Client: The target is a PqqD family protein from Sphingomonadaceae: MTAAISGSTVVARNPSILFNDFDDGLMMMDIDSGNYFDIDSVGGRIWALIDAPATLDVICESLVAEYDVDADVCRTETIGFIEELAEKGLVTLQES

The starting antibody Fv, numbered sequentially along each chain, is: VH: QVQLQQWGAGLLKPSETLSLTCAVYGGSIFLHKWSWIRQPPGKGLEWIGEINYSGRTNYNPSLKSRVTMSVDTSKNQFSLKVSSVTAADTAVYFCARSGQVSNEMRVWGKGTTVTVSS VL: QSVLTQPPSASGTPGQRVSISCSGSSSNIGRTIVWWYQQLPGTAPKLLIFPKMLPPSGVPDRFSGSKSGTSASLAISGLRSEDEADYYCAAVDLSLRAVVFGTGTKVTVL

Here is the predicted structure of the unmutated complex.
């Protein structure tokens, strides 16, 4: 992935990903690969925020409102997490 | 570039508590999982556990009863305690940054040698 | 406390291809991504295989990984003296909710 993620980039769940919430985590399964992913951190909150497609800006606004984190730090780290999701095929990215 | 610097006491007596700290430079504690791994002399790697930004922990079941991890977001640091140590806890201890999705540990500290005397 | 099983050693001469197996179970390799570490003597492990298509920066393209069923394999083509190290596979075990490592393979370059 070489394209830069910007504030207007739309992040959408890949529909082939099944998932269940548990008390302290999120379990995902990619139907195509058969691989499971065990996510039990703030990342599960990001997944919830993209229940409908959302821009990076909207995601970051929600996280800053919810967590005690500097906005620039939040943006940098959220971009990194979204890149990880995209690299593993869990989301798709659309430039606007 | 993220770098990890770790420190703590290297020589312990049986029954003492091992205490190690890892500082994060060039990045933030936010959104990542932070792991501790150990390696006894001449042996393989053993995952101890992980902690995230919010303080949620996940420990290796074989060690869970003796392990406590903590995070200090104001100092950009995370820590490991292992209580009631024995000679079997002698190892090099590493801190690492893990991914959120598939847990690979990409960035590692240099290691701290911990010896539990007999 | 499940451990992934690897042969304790493997060897080859410069230029040869060496393969390292990693045997697991349906609770780990059968259901989660496998990755590999190289550990040079006296150093921390280095992530060798990234789950996507490309290895991490600074990893030669002659390293490749694969898995089938509950087993995985690391291949080193064009073996070089600097490849002499210990190699560990790793995966998440869903039953334990823990990262499990392989037993380790010492690669010797003859």

Consultant: All structures and binding effects here are inferred by computation rather than observed.

Client: The first step changes heavy-chain (HC) phenylalanine 30 to arginine, HC arginine 56 to tyrosine and light-chain (LC) lysine 52 to histidine. HC Phe30 lies against target Tyr67, Val69, Cys74 and Glu77, HC Arg56 meets target Asp24, and LC Lys52 has no stable contact. Is binding increased, decreased or unchanged?

Consultant: Greatly decreased, by prediction. HC Arg30 keeps only target Tyr67, and neighbouring HC Leu31 loses much of its packing, although HC Tyr56 reaches target Asp24 and Ser41. A charged side chain probably suits this largely hydrophobic patch poorly. The starting design remains the parent.

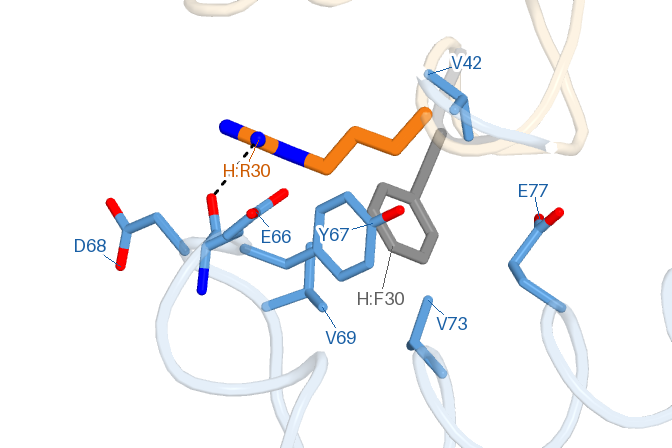
HC phenylalanine 30 to arginine near target Tyr67, Val69 and Glu77, with the old side chain gray, the new orange and target residues blue. Dashes in these pictures mark polar contacts in a single prediction; a bond that most other predictions lack is treated as absent in the text.

Client: Next come HC serine 102 to arginine and LC arginine 31 to asparagine. The serine hydrogen-bonds to target Lys88, while LC Arg31 touches target Tyr36 and pairs with its backbone. Is this an improvement over the parent?

Consultant: No, it's a large predicted setback, and is dropped. LC Asn31 preserves both contacts, but HC Arg102 only grazes target Lys88. Replacing a hydrogen-bond partner with a positive charge beside lysine may be the cost.

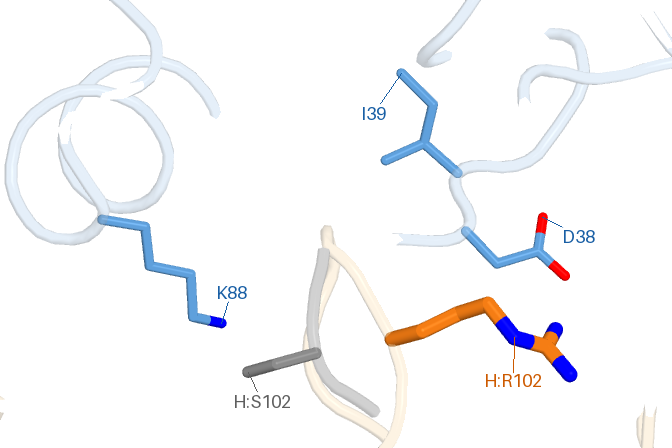
HC serine 102 to arginine, with target Asp38, Ile39 and Lys88.

Client: Take HC glycine 27 to aspartate and HC serine 28 to asparagine. The glycine skims target Glu77, which the serine touches and bonds through its backbone. Gain, loss or neutral?

Consultant: Neutral in the model, so the parent stays. HC Asn28 keeps the backbone bond and adds target Val73, while HC Asp27 puts a negative charge near target Glu77. Packing and repulsion may cancel.

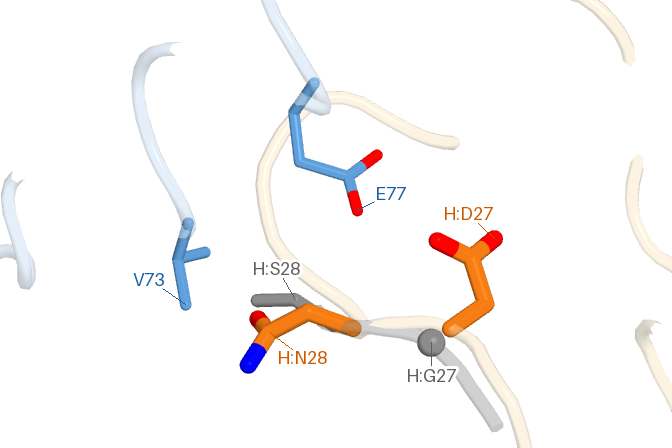
HC glycine 27 to aspartate and serine 28 to asparagine, with target Val73 and Glu77.

Client: What about HC valine 101 to tyrosine with LC arginine 97 to tyrosine? The valine nestles among target Phe37, Phe81, Glu84, Leu85 and Lys88, and the arginine forms salt bridges with target Asp24 and Asp38. Does this hurt binding?

Consultant: Yes, predicted binding suffers badly, and neither is kept. The antibody shifts, with HC Tyr101 leaving target Phe81 and Glu84 for Asn35, Tyr36 and Leu90. LC Tyr97 trades the salt bridges for contact with target Asp23 and Met27. Excess bulk, lost charge or both could be responsible.

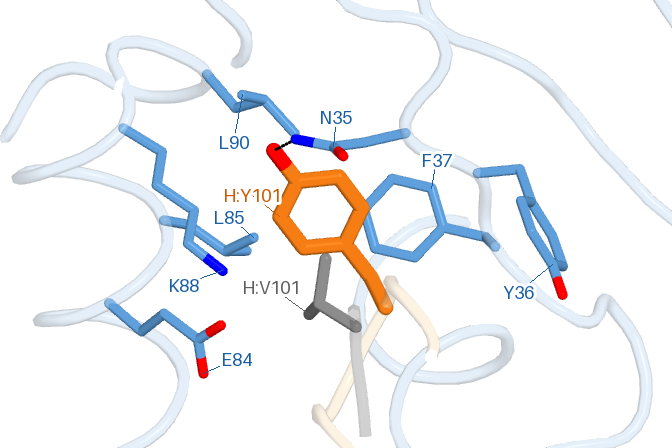
HC valine 101 to tyrosine, with target Tyr36, Phe37, Leu85 and Lys88.

Client: Now HC phenylalanine 30 to methionine and HC leucine 31 to glutamate. The ring occupies the patch around target Tyr67, and the leucine contacts target Val42, Ile46, Glu77 and Thr78. Improvement or liability?

Consultant: A severe predicted liability, so the parent stands. Those contacts vanish, leaving HC Met30 on target Val73 and HC Glu31 on target Thr76. Glutamate probably fits badly among hydrophobic residues and beside another acid.

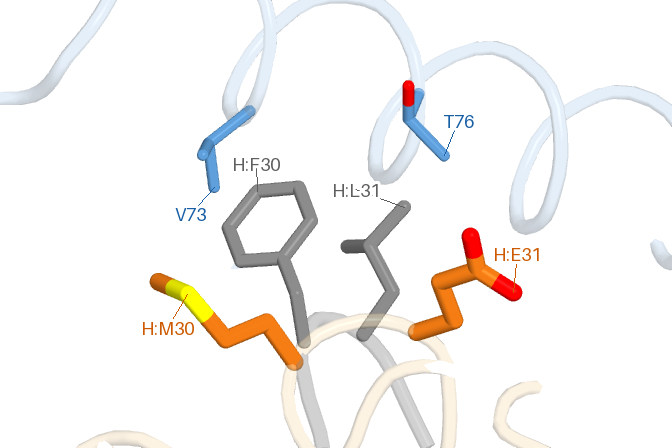
HC phenylalanine 30 to methionine and leucine 31 to glutamate near target Val73 and Thr76, with the old binder overlaid on the new pose.

Client: This step changes HC lysine 33 to arginine and HC serine 54 to threonine. The lysine bonds to the backbone of target Asp38, and the serine has no regular partner. How does predicted affinity change?

Consultant: Predicted affinity rises, making this the parent. HC Arg33 keeps the bond and also rests against target Asp40, while HC Thr54 reaches target Tyr67. Arginine's broad charged group and threonine's extra methyl could each contribute.

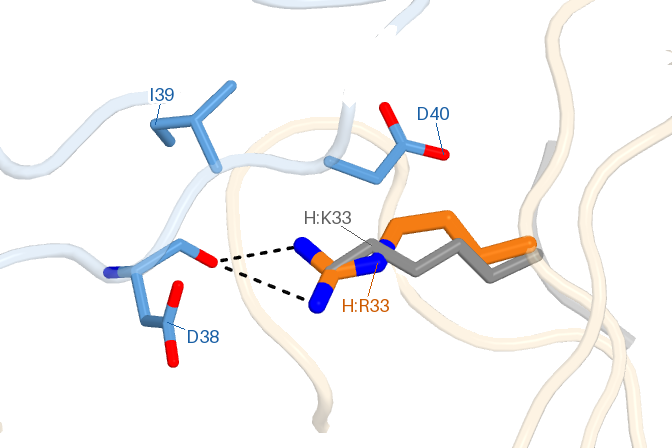
HC lysine 33 to arginine, with target Asp38, Ile39 and Asp40.

Client: Consider HC glycine 99 to aspartate and HC arginine 106 to methionine. The glycine brushes target Glu84, and the arginine sits near the similarly charged target Lys88. How would you classify the effect?

Consultant: Computed binding is essentially unchanged, and neither carries forward. HC Met106 makes no lasting contact, while HC Asp99 lies against target Glu84. One repulsion seems to replace another.

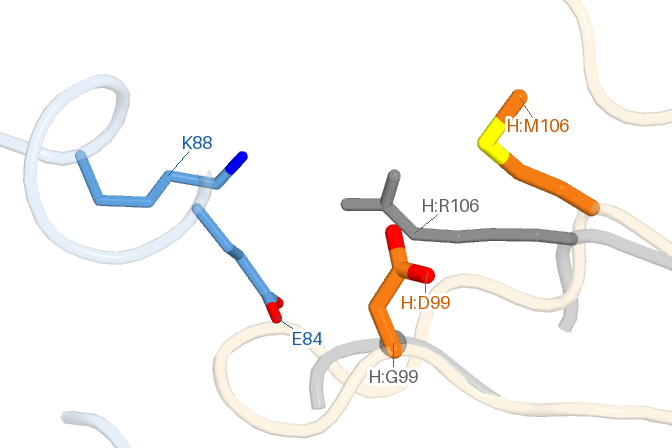
HC glycine 99 to aspartate and arginine 106 to methionine, with target Glu84 and Lys88.

Client: Next are HC arginine 33 to glycine, LC leucine 94 to phenylalanine and LC arginine 97 to glutamine. On the target, they respectively contact Asp38 and Asp40, Met27 and Tyr36, and Asp24 and Asp38. Does this beat the parent?

Consultant: No, it's predicted to be worse and is set aside. LC Phe94 adds target Phe37, but HC Gly33 and LC Gln97 both disengage. Extra aromatic contact apparently cannot replace positive charges facing these aspartates.

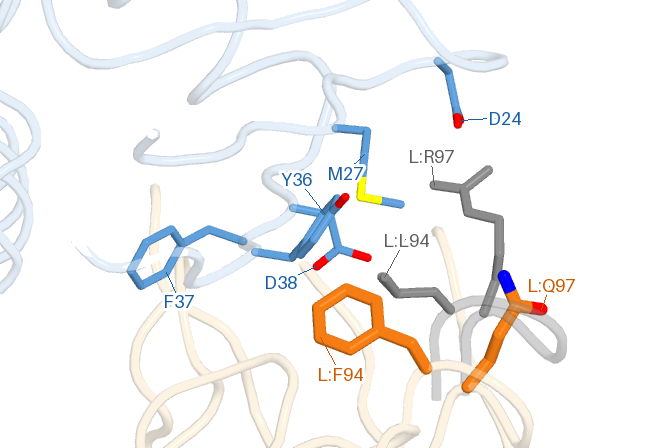
LC leucine 94 to phenylalanine and arginine 97 to glutamine, with target Asp24, Met27, Tyr36, Phe37 and Asp38.

Client: Suppose we revert HC arginine 33 to lysine and HC threonine 54 to serine, adding LC leucine 94 to isoleucine. The arginine contacts target Asp38 and Asp40, the threonine target Tyr67, and the leucine target Met27 and Tyr36. Gain, loss or neutral?

Consultant: A predicted loss, so the parent holds. HC Lys33 retains both partners, but HC Ser54 only brushes target Val42 and Tyr67, and LC Ile94 loses target Met27. Looser packing is plausible, though no single mutation can be blamed.

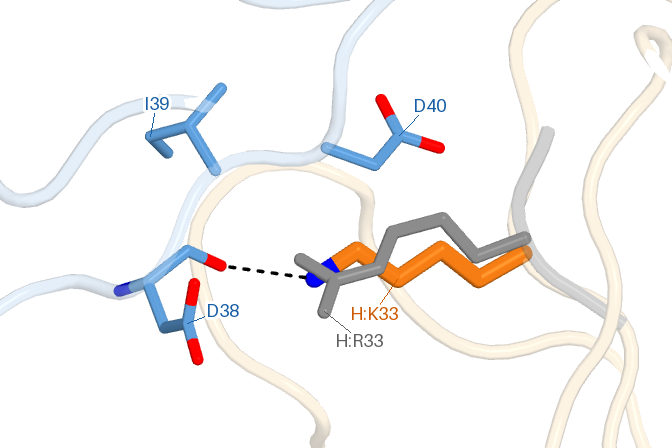
HC arginine 33 to lysine, with target Asp38, Ile39 and Asp40.

Client: Then HC arginine 33 to proline, HC tyrosine 53 to phenylalanine and LC arginine 97 to tryptophan. The arginines engage target Asp24, Asp38 and Asp40 between them, and the tyrosine touches target Tyr67. Does binding suffer?

Consultant: Yes, heavily in the model, and all are discarded. HC Phe53 adds target Val42 and LC Trp97 covers target Phe22, Met27 and Asp38, but HC Pro33 scarcely reaches target Asp40. Losing both arginines again looks costly, and proline may also strain the backbone.

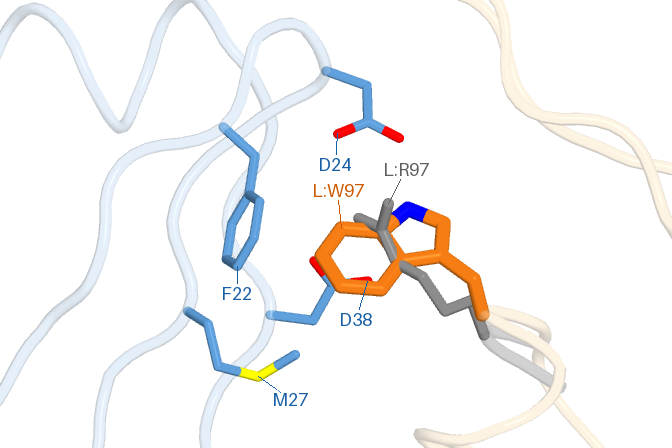
LC arginine 97 to tryptophan, with target Phe22, Asp24, Met27 and Asp38.

Client: How about HC serine 28 to asparagine with HC arginine 33 to tryptophan? The serine touches target Glu77, the arginine target Asp38 and Asp40. Help or liability?

Consultant: A predicted liability, so it isn't adopted. HC Asn28 adds target Val73, while HC Trp33 touches target Asp40 but loses the bond to Asp38. Since the asparagine appears earlier in a neutral pair, tryptophan is the likelier cause.

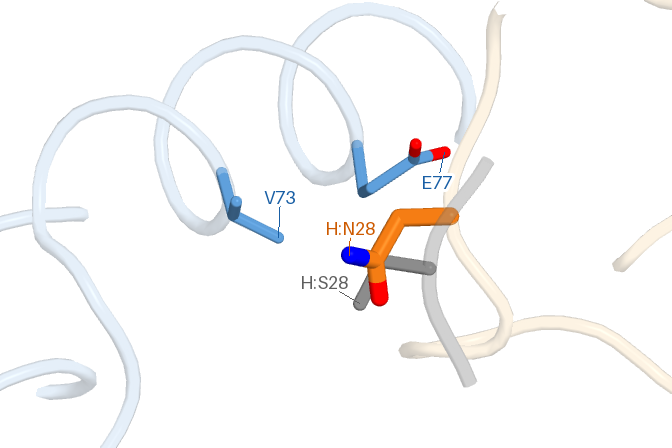
HC serine 28 to asparagine, with target Val73 and Glu77.

Client: Now HC leucine 31 to serine and LC leucine 94 to methionine. The first sits among target Val42, Ile46, Glu77, Thr78 and Phe81, the second against target Met27 and Tyr36. What happens to predicted affinity?

Consultant: Predicted affinity falls sharply, leaving the parent in place. LC Met94 keeps its partners, whereas HC Ser31 offers only a hydrogen bond to target Glu77. That is probably poor compensation for vacating a hydrophobic pocket.

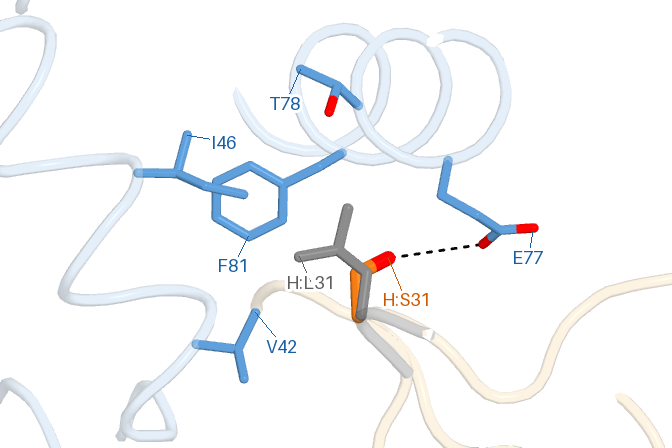
HC leucine 31 to serine, with target Val42, Ile46, Glu77, Thr78 and Phe81.

Client: Take HC asparagine 52 to threonine, LC arginine 31 to alanine and LC isoleucine 33 to glutamate. The asparagine bonds to target Asp40 and Ser41, the arginine holds target Tyr36, and the isoleucine touches target Asn35 and Phe37. Increased, decreased or unchanged?

Consultant: Modelled binding is about unchanged, so the parent remains. HC Thr52 rests on target Asp40, LC Ala31 keeps the backbone bond to target Tyr36, and LC Glu33 forms a salt bridge with target Lys88. That bridge may offset the lost side-chain contacts.

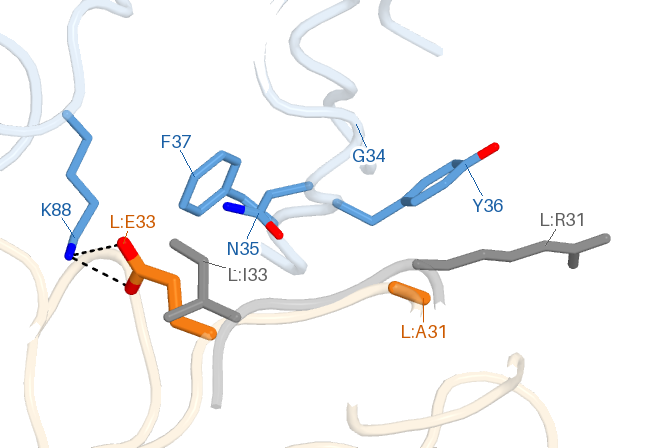
LC arginine 31 to alanine and isoleucine 33 to glutamate, with target Asn35, Tyr36, Phe37 and Lys88.

Client: This step pairs HC asparagine 103 to histidine with LC leucine 94 to isoleucine. The asparagine has no consistent contact, and the leucine meets target Met27 and Tyr36. Is it better than the parent?

Consultant: Yes, a predicted improvement, and the new parent. HC His103 touches and hydrogen-bonds to target Asp38, which also gains a salt bridge from HC Arg33. LC Ile94 loses its contacts, so histidine is the likelier contributor, though it isn't tested alone.

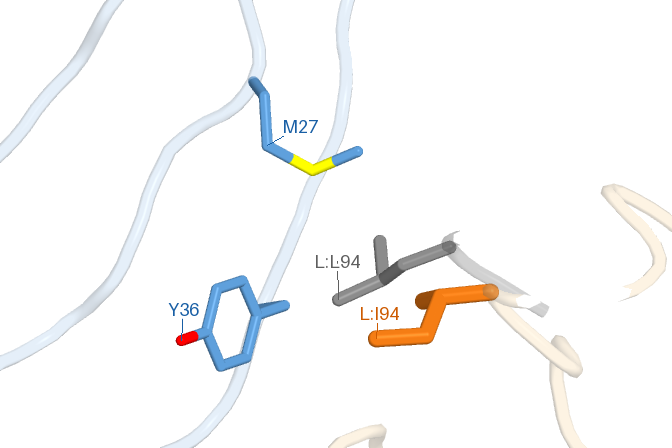
LC leucine 94 to isoleucine, with target Met27 and Tyr36.

Client: Next, all on HC, come asparagine 52 to threonine, glycine 99 to serine and glutamine 100 to asparagine. HC Asn52 bonds to target Asp40, and the glycine grazes target Glu84. The glutamine bonds to both and touches target Phe81. Gain, loss or neutral?

Consultant: A predicted gain, and all are kept. HC Ser99 hydrogen-bonds to target Glu84 and Lys88, HC Asn100 retains target Asp40 and Phe81, and HC Thr52 leans on target Asp40. HC Val101 gains a backbone bond with target Asp38. These new bonds may outweigh the lost ones, including backbone bonds to target Glu84.

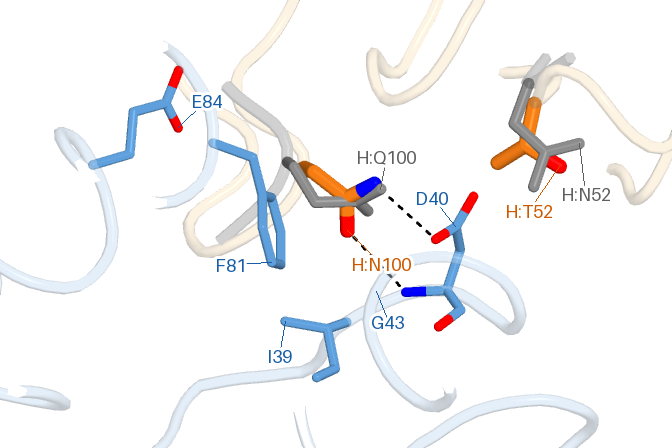
HC glutamine 100 to asparagine and asparagine 52 to threonine, with target Asp40, Phe81 and Glu84.

Client: Which design is best overall?

Consultant: This one, predicted to bind far better than the start. It carries HC Arg33, Thr52, Thr54, Ser99, Asn100 and His103, plus LC Ile94: VH: QVQLQQWGAGLLKPSETLSLTCAVYGGSIFLHRWSWIRQPPGKGLEWIGEITYTGRTNYNPSLKSRVTMSVDTSKNQFSLKVSSVTAADTAVYFCARSSNVSHEMRVWGKGTTVTVSS VL: QSVLTQPPSASGTPGQRVSISCSGSSSNIGRTIVWWYQQLPGTAPKLLIFPKMLPPSGVPDRFSGSKSGTSASLAISGLRSEDEADYYCAAVDISLRAVVFGTGTKVTVL

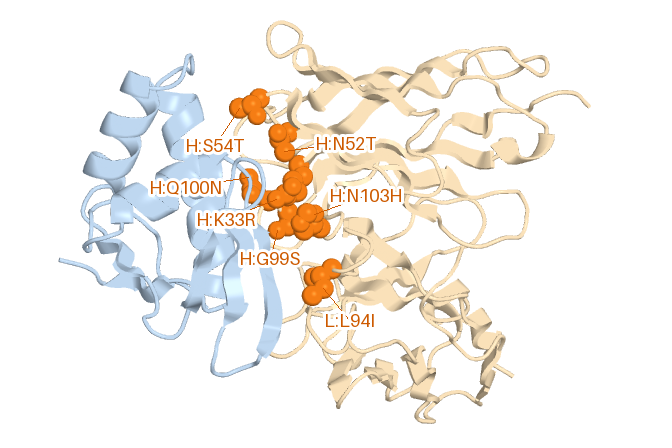
The final complex, with the target pale blue, the binder pale orange and side chains that differ from the start as orange spheres.

Client: So what does this target want from a binder?

Consultant: The predictions favor hydrophobic anchors surrounded by polar partners, though mutations always come in groups here, so individual roles are inferred. The anchors are an aromatic ring at HC 30 against target Tyr67 and Val69, leucine at HC 31 against target Val42 and Ile46, and compact valine at HC 101 between target Phe37, Phe81 and Leu85.

For the target's acidic stretches around Asp23, Asp24 and Asp38, they favor arginines at HC 33 and LC 97, with a hydrogen-bonding histidine at HC 103. Small hydroxyl side chains at HC 99 and 102 suit target Glu84 and Lys88. LC 31 bonds through its backbone and appears more tolerant.

They argue against polar or charged replacements at HC 30 and 31, bulk at HC 101, arginine at HC 102, and trading the aspartate-facing arginines for uncharged residues, even ones that add packing.